Designing a nanobody against a Microbacterium DUF3168 protein

The starting design is a nanobody with this sequence: EVQLVESGGGLVQAGGSLRLSCVASGITIEDRLLAWYRQPPGNERDWVATIYRERTFYADSVKGRFTVSRDNAKNTLYLQMNSLEPEDTATYYCWDWNYNIWGQGTLVTVSS

Its target is a DUF3168 domain-containing protein from Microbacterium: MVGYAELRARLENDLLAEIPAGTFQFVPVQKNIDRPSKPTLMLKLSSVSRHVAAQGVLMPTFVLTVISEKTDPGQADQHLDELLDILLAPIQRLRWVAFRGADKVSFQSKYTAYDIQLEALTAIKKAE

Structure prediction before any mutation:
């Protein structure tokens, strides 16, 4: 059974394997960005929950933040919709991950981003 | 387009057996988390069983009597129901976790 730190790294690797090479860069969640040359991805663990239909399986929720490098609001808004189109099929190909929604948000008061809600599957260790 | 279609429901006497099928299209069921739920008349939809990869999980009320399985070649999820009781009377639904998609259901009636 994989721990949550390893699960985040596995999700990053699986996403990178499915998206067009060189289109995005992953940056640690705590790092500030300044004039990136291409779209930025950040992946954080948001919560862990149980689902009644998946008793014995924990479902960590991740937020994949997609940040457009465009600083003009109109350009960034349109660019984010294109970036979401690029990401959705790769996300849906990951059978252990489920897309649950995306919301446009402000990032560092300067950039526009999508917060993409992802649920993931991991097994709960049995008692015994 | 993802679609789930249940079949195999019907009228059965208490103590009998039924096998329900859920045929999937638009997805490959291999390794996916899929579940059976049931809705007794006038009641809420209750969880019955889940399969995820090689693991299966069951509600306490059906453990030892029901078995969930899948046939990847037929893209079909099964629920084998043995030792049926009148309390098992319900409309049975299959559910896919990834898309949050339900089938239309198949009615099982267990007579005493």

All structures and binding outcomes here are computed predictions, not laboratory measurements. Numbering runs sequentially along each chain and follows no antibody scheme.

In the binder's CDR3, W97 lies across target W96, V97, A98, E119, A120 and L121, while N98 hydrogen-bonds to target V97 and R100. Binder W95 meets target H51, and binder Y99 meets target Q92. CDR1 sits beside target R95, and binder W47, T50 and F57 engage the target loop around A53. This is the first working design.

Variant 1. Q: What do Y52L and R53V do in CDR2? A: Predicted binding is about the same, so the working design stays. Y52 rests against target L121, whereas leucine only grazes L121 and V57. Valine loses R53's faint contact with target W96. Neither original side chain appears essential here.

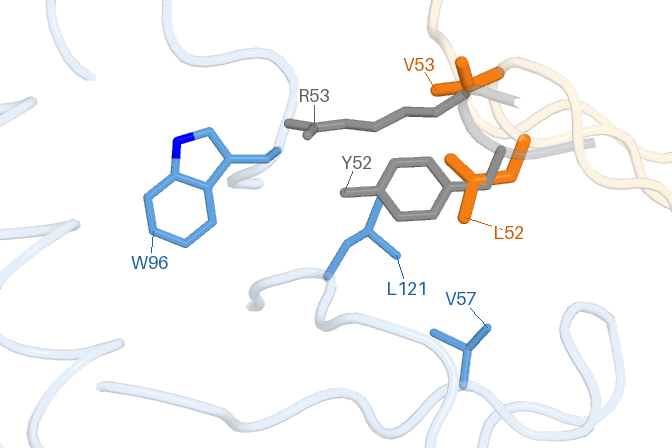
Y52L and R53V near target V57, W96 and L121, with old side chains gray, new ones orange and target residues blue. In every panel, a dashed line is a polar contact in that particular model; the description keeps to bonds found in a majority of the models.

Variant 2. Q: How does T50F, also in CDR2, fare? A: It is predicted to weaken binding greatly and is dropped. T50 sits against target A53 and hydrogen-bonds to its backbone, but with phenylalanine the nanobody cannot be placed reliably. The ring cannot make that bond and is probably too bulky so close to the loop.

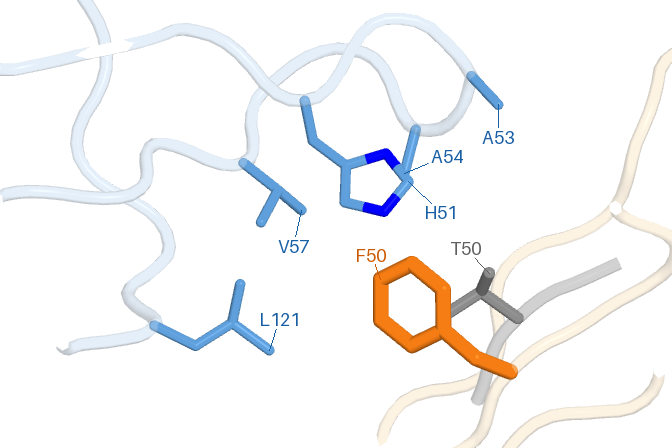
T50F with target H51, A53, A54, V57 and L121.

Variant 3. Q: What happens with L33F in CDR1 and N98Q in CDR3? A: The modelled interface improves greatly, and both mutations enter the working design. F33 keeps leucine's contact with target L121 and also reaches H51, A53 and A54. Q98 retains the hydrogen bonds to target V97 and R100, adds others to the backbone of Q92 and L94, and lies against R95 and A98. A broader ring and a longer amide plausibly reach surface that was left unused, though their contributions cannot be separated.

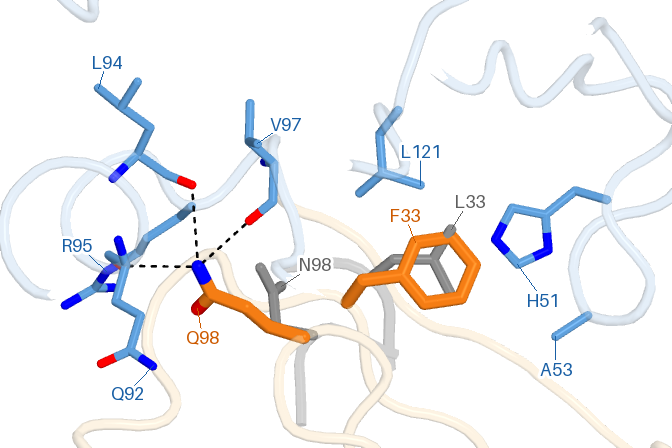
L33F and N98Q with target H51, A53, Q92, L94, R95, V97 and L121.

Variant 4. Q: What does shortening a CDR1 acid through E30D do? A: It is predicted to strengthen binding and is carried forward. D30 keeps the hydrogen bond from its backbone to target R95 and adds a salt bridge, suggesting that the shorter side chain positions its charge better. Binder T28 also gains a hydrogen bond to that arginine, and binder W95 regains contact with target H51.

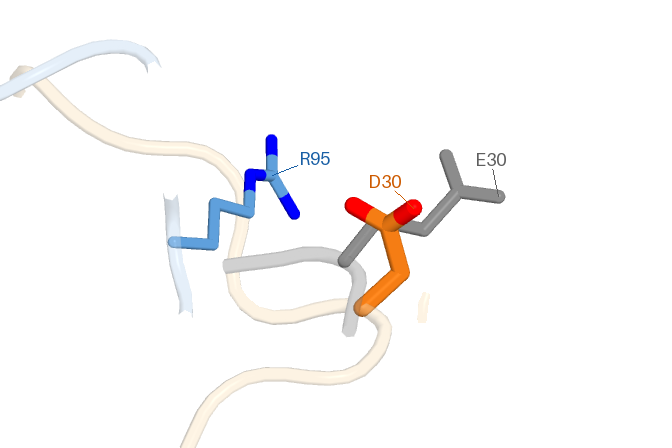
E30D beside target R95.

Variant 5. Q: How about R55L in CDR2 with W97F in CDR3? A: This variant scores far below the working design. F97 keeps its backbone bond to target R100 but loses tryptophan's hydrogen bond to target E119 and its contacts with H51, W96 and V97. That fits a smaller ring lacking the indole NH. However, L55 also gives up contact with target I124, so either mutation may contribute.

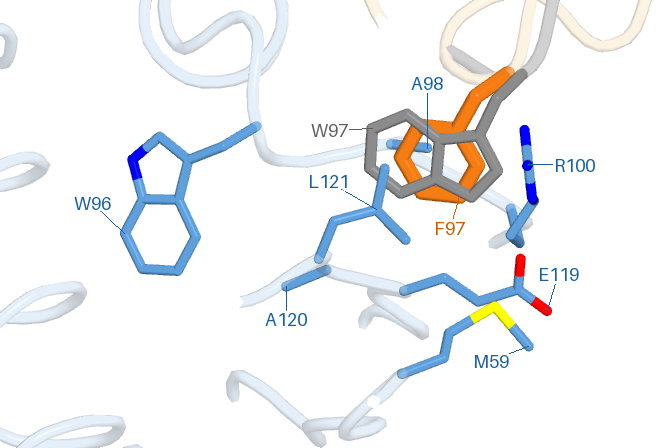
W97F with target M59, W96, A98, R100, E119, A120 and L121.

Variant 6. Q: What follows from T28Q in CDR1 and Y99T in CDR3? A: The result is a poorer predicted binder and is set aside. Q28 only brushes target R95, where threonine makes a hydrogen bond, and binder D30 loses its salt bridge. T99 seems too short to replace tyrosine against Q92 in the target helix.

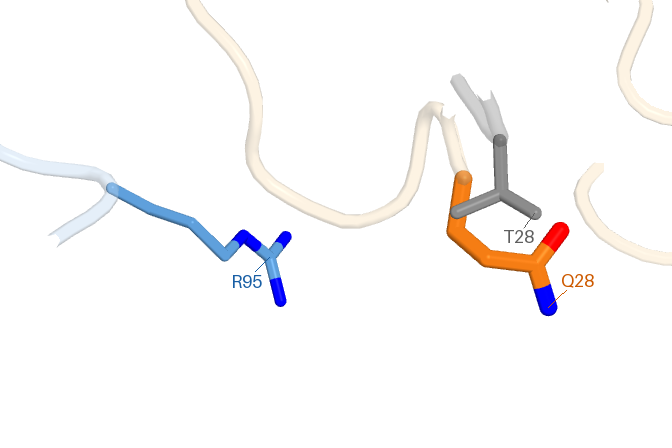
T28Q beside target R95.

Variant 7. Q: What is the effect of D30E with T50Y? A: The modelled interface deteriorates sharply. Restoring glutamate removes the salt bridge to target R95. Y50 leans on target H51 but lacks threonine's bond to the A53 backbone, and binder W47 and F33 lose interactions with A53 too. As in variant 2, a large ring may crowd this loop.

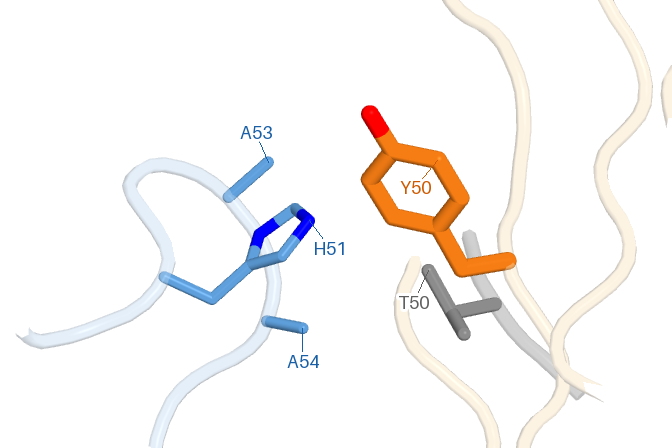
T50Y with target H51, A53 and A54.

Variant 8. Q: What does W95H do in CDR3? A: It scores about level with the working design, which keeps W95. Histidine has no lasting contact to replace tryptophan's with target H51, and binder W97 loses its hydrogen bond to target E119. Neither interaction seems indispensable in this setting.

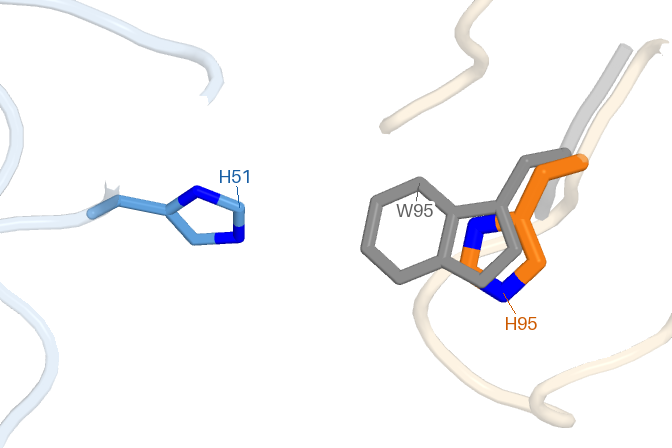
W95H beside target H51.

Variant 9. Q: How do Y58M in CDR2 and W97L in CDR3 fare together? A: The pair is predicted to bind far more weakly, with no dependable binding position. Y58 has no stable target contact to lose, whereas W97 covers a broad patch around target A98 and L121. Losing the large, flat indole is the likelier cause, although it is not tested alone.

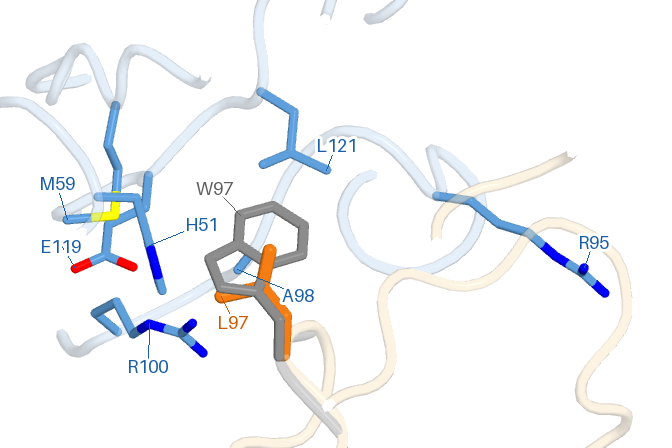
W97L, overlaid on the working design's pose, with target H51, M59, R95, A98, R100, E119 and L121.

Variant 10. Q: What if R55L is paired with W97H? A: Predicted binding weakens greatly. R55 touches target I124 and W97 spans the target's strands, but the variant's placement is too uncertain to assign new contacts. Histidine can donate a hydrogen bond as tryptophan does, yet it probably offers too little nonpolar surface. A contribution from R55L remains possible.

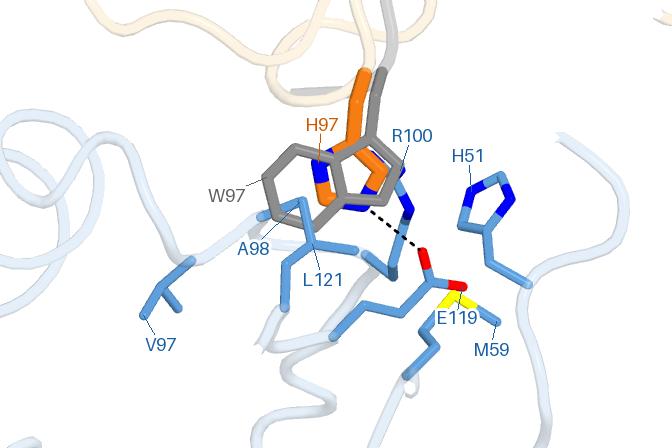
W97H with target H51, M59, V97, A98, R100, E119 and L121.

Variant 11. Q: What comes of Y52L with Q98R? A: The variant scores below the working design. L52 keeps tyrosine's contact with target L121 but not I124. R98 preserves glutamine's hydrogen bonds while trading contact with target A98 for Q92. Binder T28 loses its hydrogen bond to target R95 and binder D30 its salt bridge, perhaps because the new positive charge disturbs that arginine.

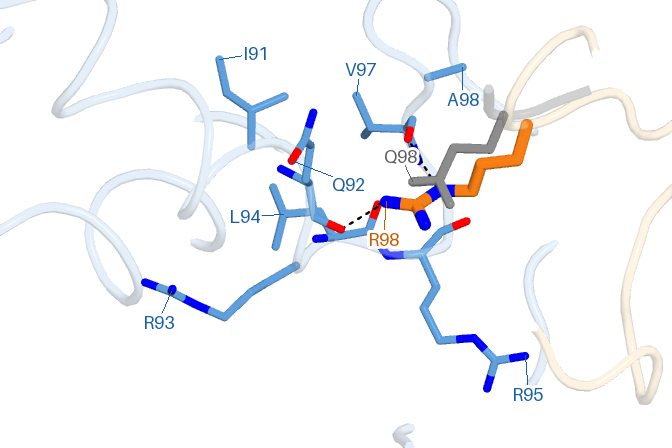
Q98R with target I91, Q92, R93, L94, R95, V97 and A98.

Variant 12. Q: What do R32H in CDR1 and W95S in CDR3 do? A: They give a much poorer predicted binder, which settles into no reliable pose. Replacing R32 might ease repulsion from nearby target R95, but no benefit shows. Serine removes the ring that meets target H51. Since histidine is tolerated at binder position 95, losing that contact alone does not explain the result.

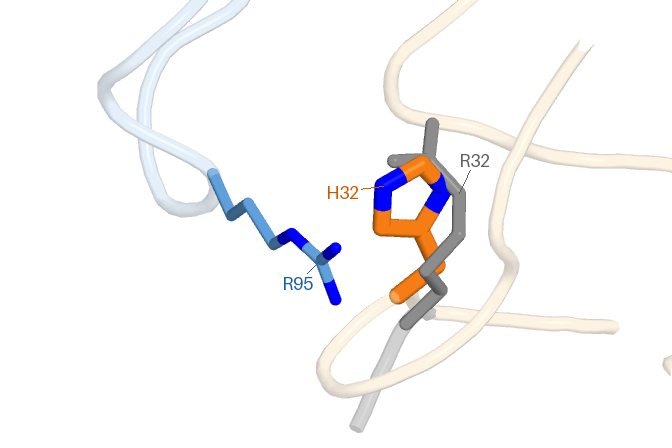
R32H, overlaid on the working design's pose, beside target R95.

Variant 13. Q: How does Y52L fare with Y99F? A: This variant is predicted to bind more tightly and becomes the working design. L52 only skims target L121 and leaves I124, while F99 rests on target Q92 as tyrosine does. Elsewhere, binder W47, T50 and W97 gain contacts with target Q55, A53 and M59, respectively, though binder T28 and W47 lose hydrogen bonds. The gain may reflect a small resettling of the interface, since contacts at the mutated sites do not explain it.

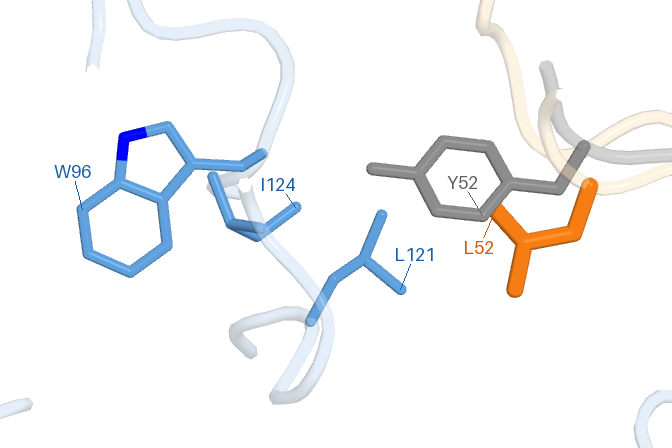
Y52L with target W96, L121 and I124.

Variant 14. Q: What happens with R53N and W95F? A: Together they are predicted to weaken binding considerably. N53 turns a glancing contact with target A123 into a hydrogen bond to its backbone. However, F95 loses touch with target H51, binder F33 with target A53 and A54, and binder W47 with target Q55. The new bond apparently cannot offset a looser fit along this loop.

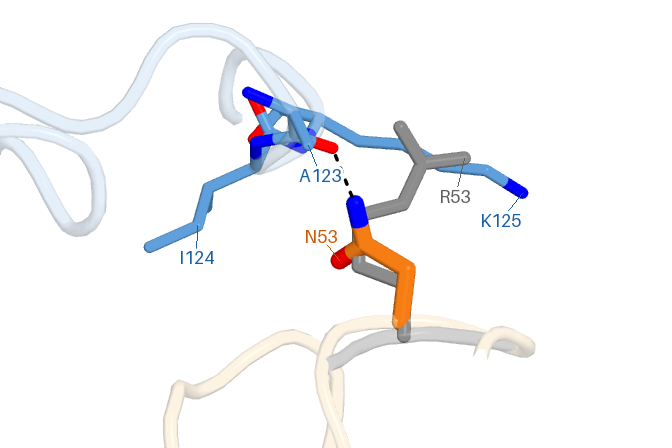
R53N with target A123, I124 and K125.

Variant 15. Q: What do T50Y and R53G do in CDR2? A: The variant scores far below the working design. Y50 touches target H51 and A53 but forfeits the bond to the A53 backbone, and G53 loses a marginal contact with target A123. Binder F33, W47 and W95 each shed a loop contact, again suggesting crowding at position 50, despite new hydrogen bonds from binder T28 and R55.

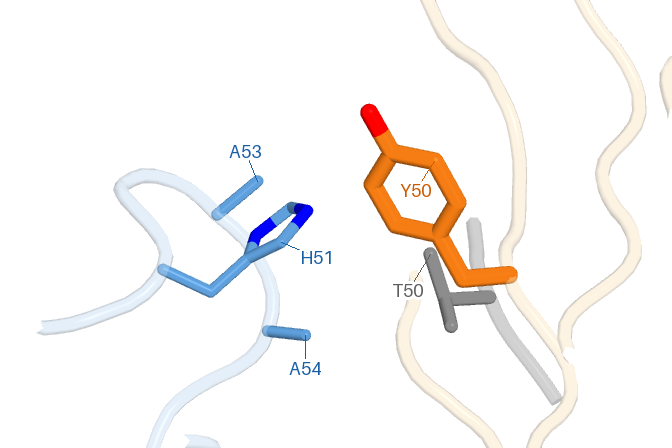
T50Y beside target H51, A53 and A54.

Variant 16. Q: What is the effect of F33L with L52R? A: The modelled interface deteriorates greatly, and neither mutation is kept. L33 retains target L121 but no longer reaches H51, A53 or A54. R52 presses more closely on target L121 than leucine does, bringing a charge near a nonpolar side chain. Both changes could be costly.

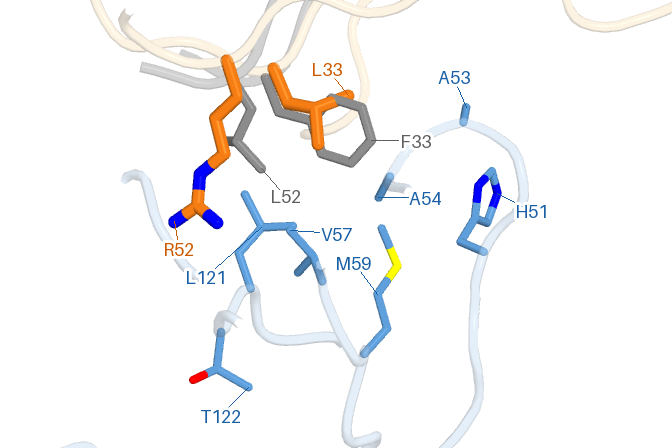
F33L and L52R with target H51, A53, A54, V57, M59, L121 and T122.

The best design overall is variant 13, a far better predicted binder than the start, with a confidently modelled interface. It carries E30D, L33F, Y52L, N98Q and Y99F: EVQLVESGGGLVQAGGSLRLSCVASGITIDDRFLAWYRQPPGNERDWVATILRERTFYADSVKGRFTVSRDNAKNTLYLQMNSLEPEDTATYYCWDWQFNIWGQGTLVTVSS

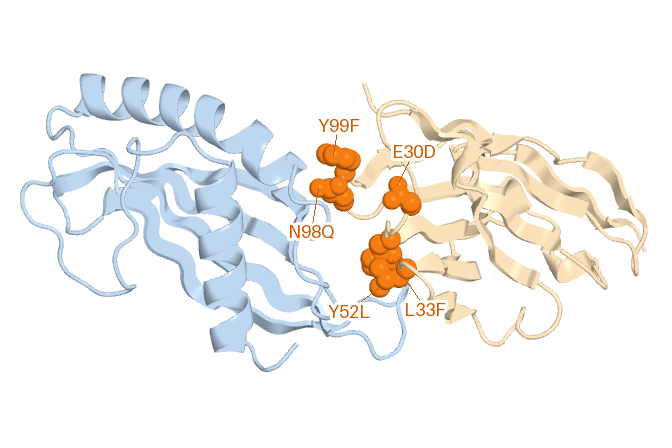
The final complex, with the target pale blue, the binder pale orange and side chains that differ from the start as orange spheres.

For this target, the predictions favor tryptophan at binder position 97, spread over the strands around target A98 and E119. Next to it, they favor glutamine at 98, whose neutral amide reaches the target backbone at Q92, L94 and V97. The target loop around A53 is best served by phenylalanine at binder position 33 and a small, hydrogen-bonding threonine at 50, supported by binder W47 and F57. Aspartate at binder position 30 pairs with target R95, and an aromatic ring at 99 covers target Q92.

On the binder, leucine at 52 and histidine at 95 are tolerated. The predictions disfavor bulky rings at 50 and smaller side chains at 97. More tentatively, they disfavor arginine at 52 or 98 and serine or phenylalanine at 95. Only the preferences at 30 and 50 and the tolerance at 95 rest on single mutations; the rest are inferred from contacts and paired changes.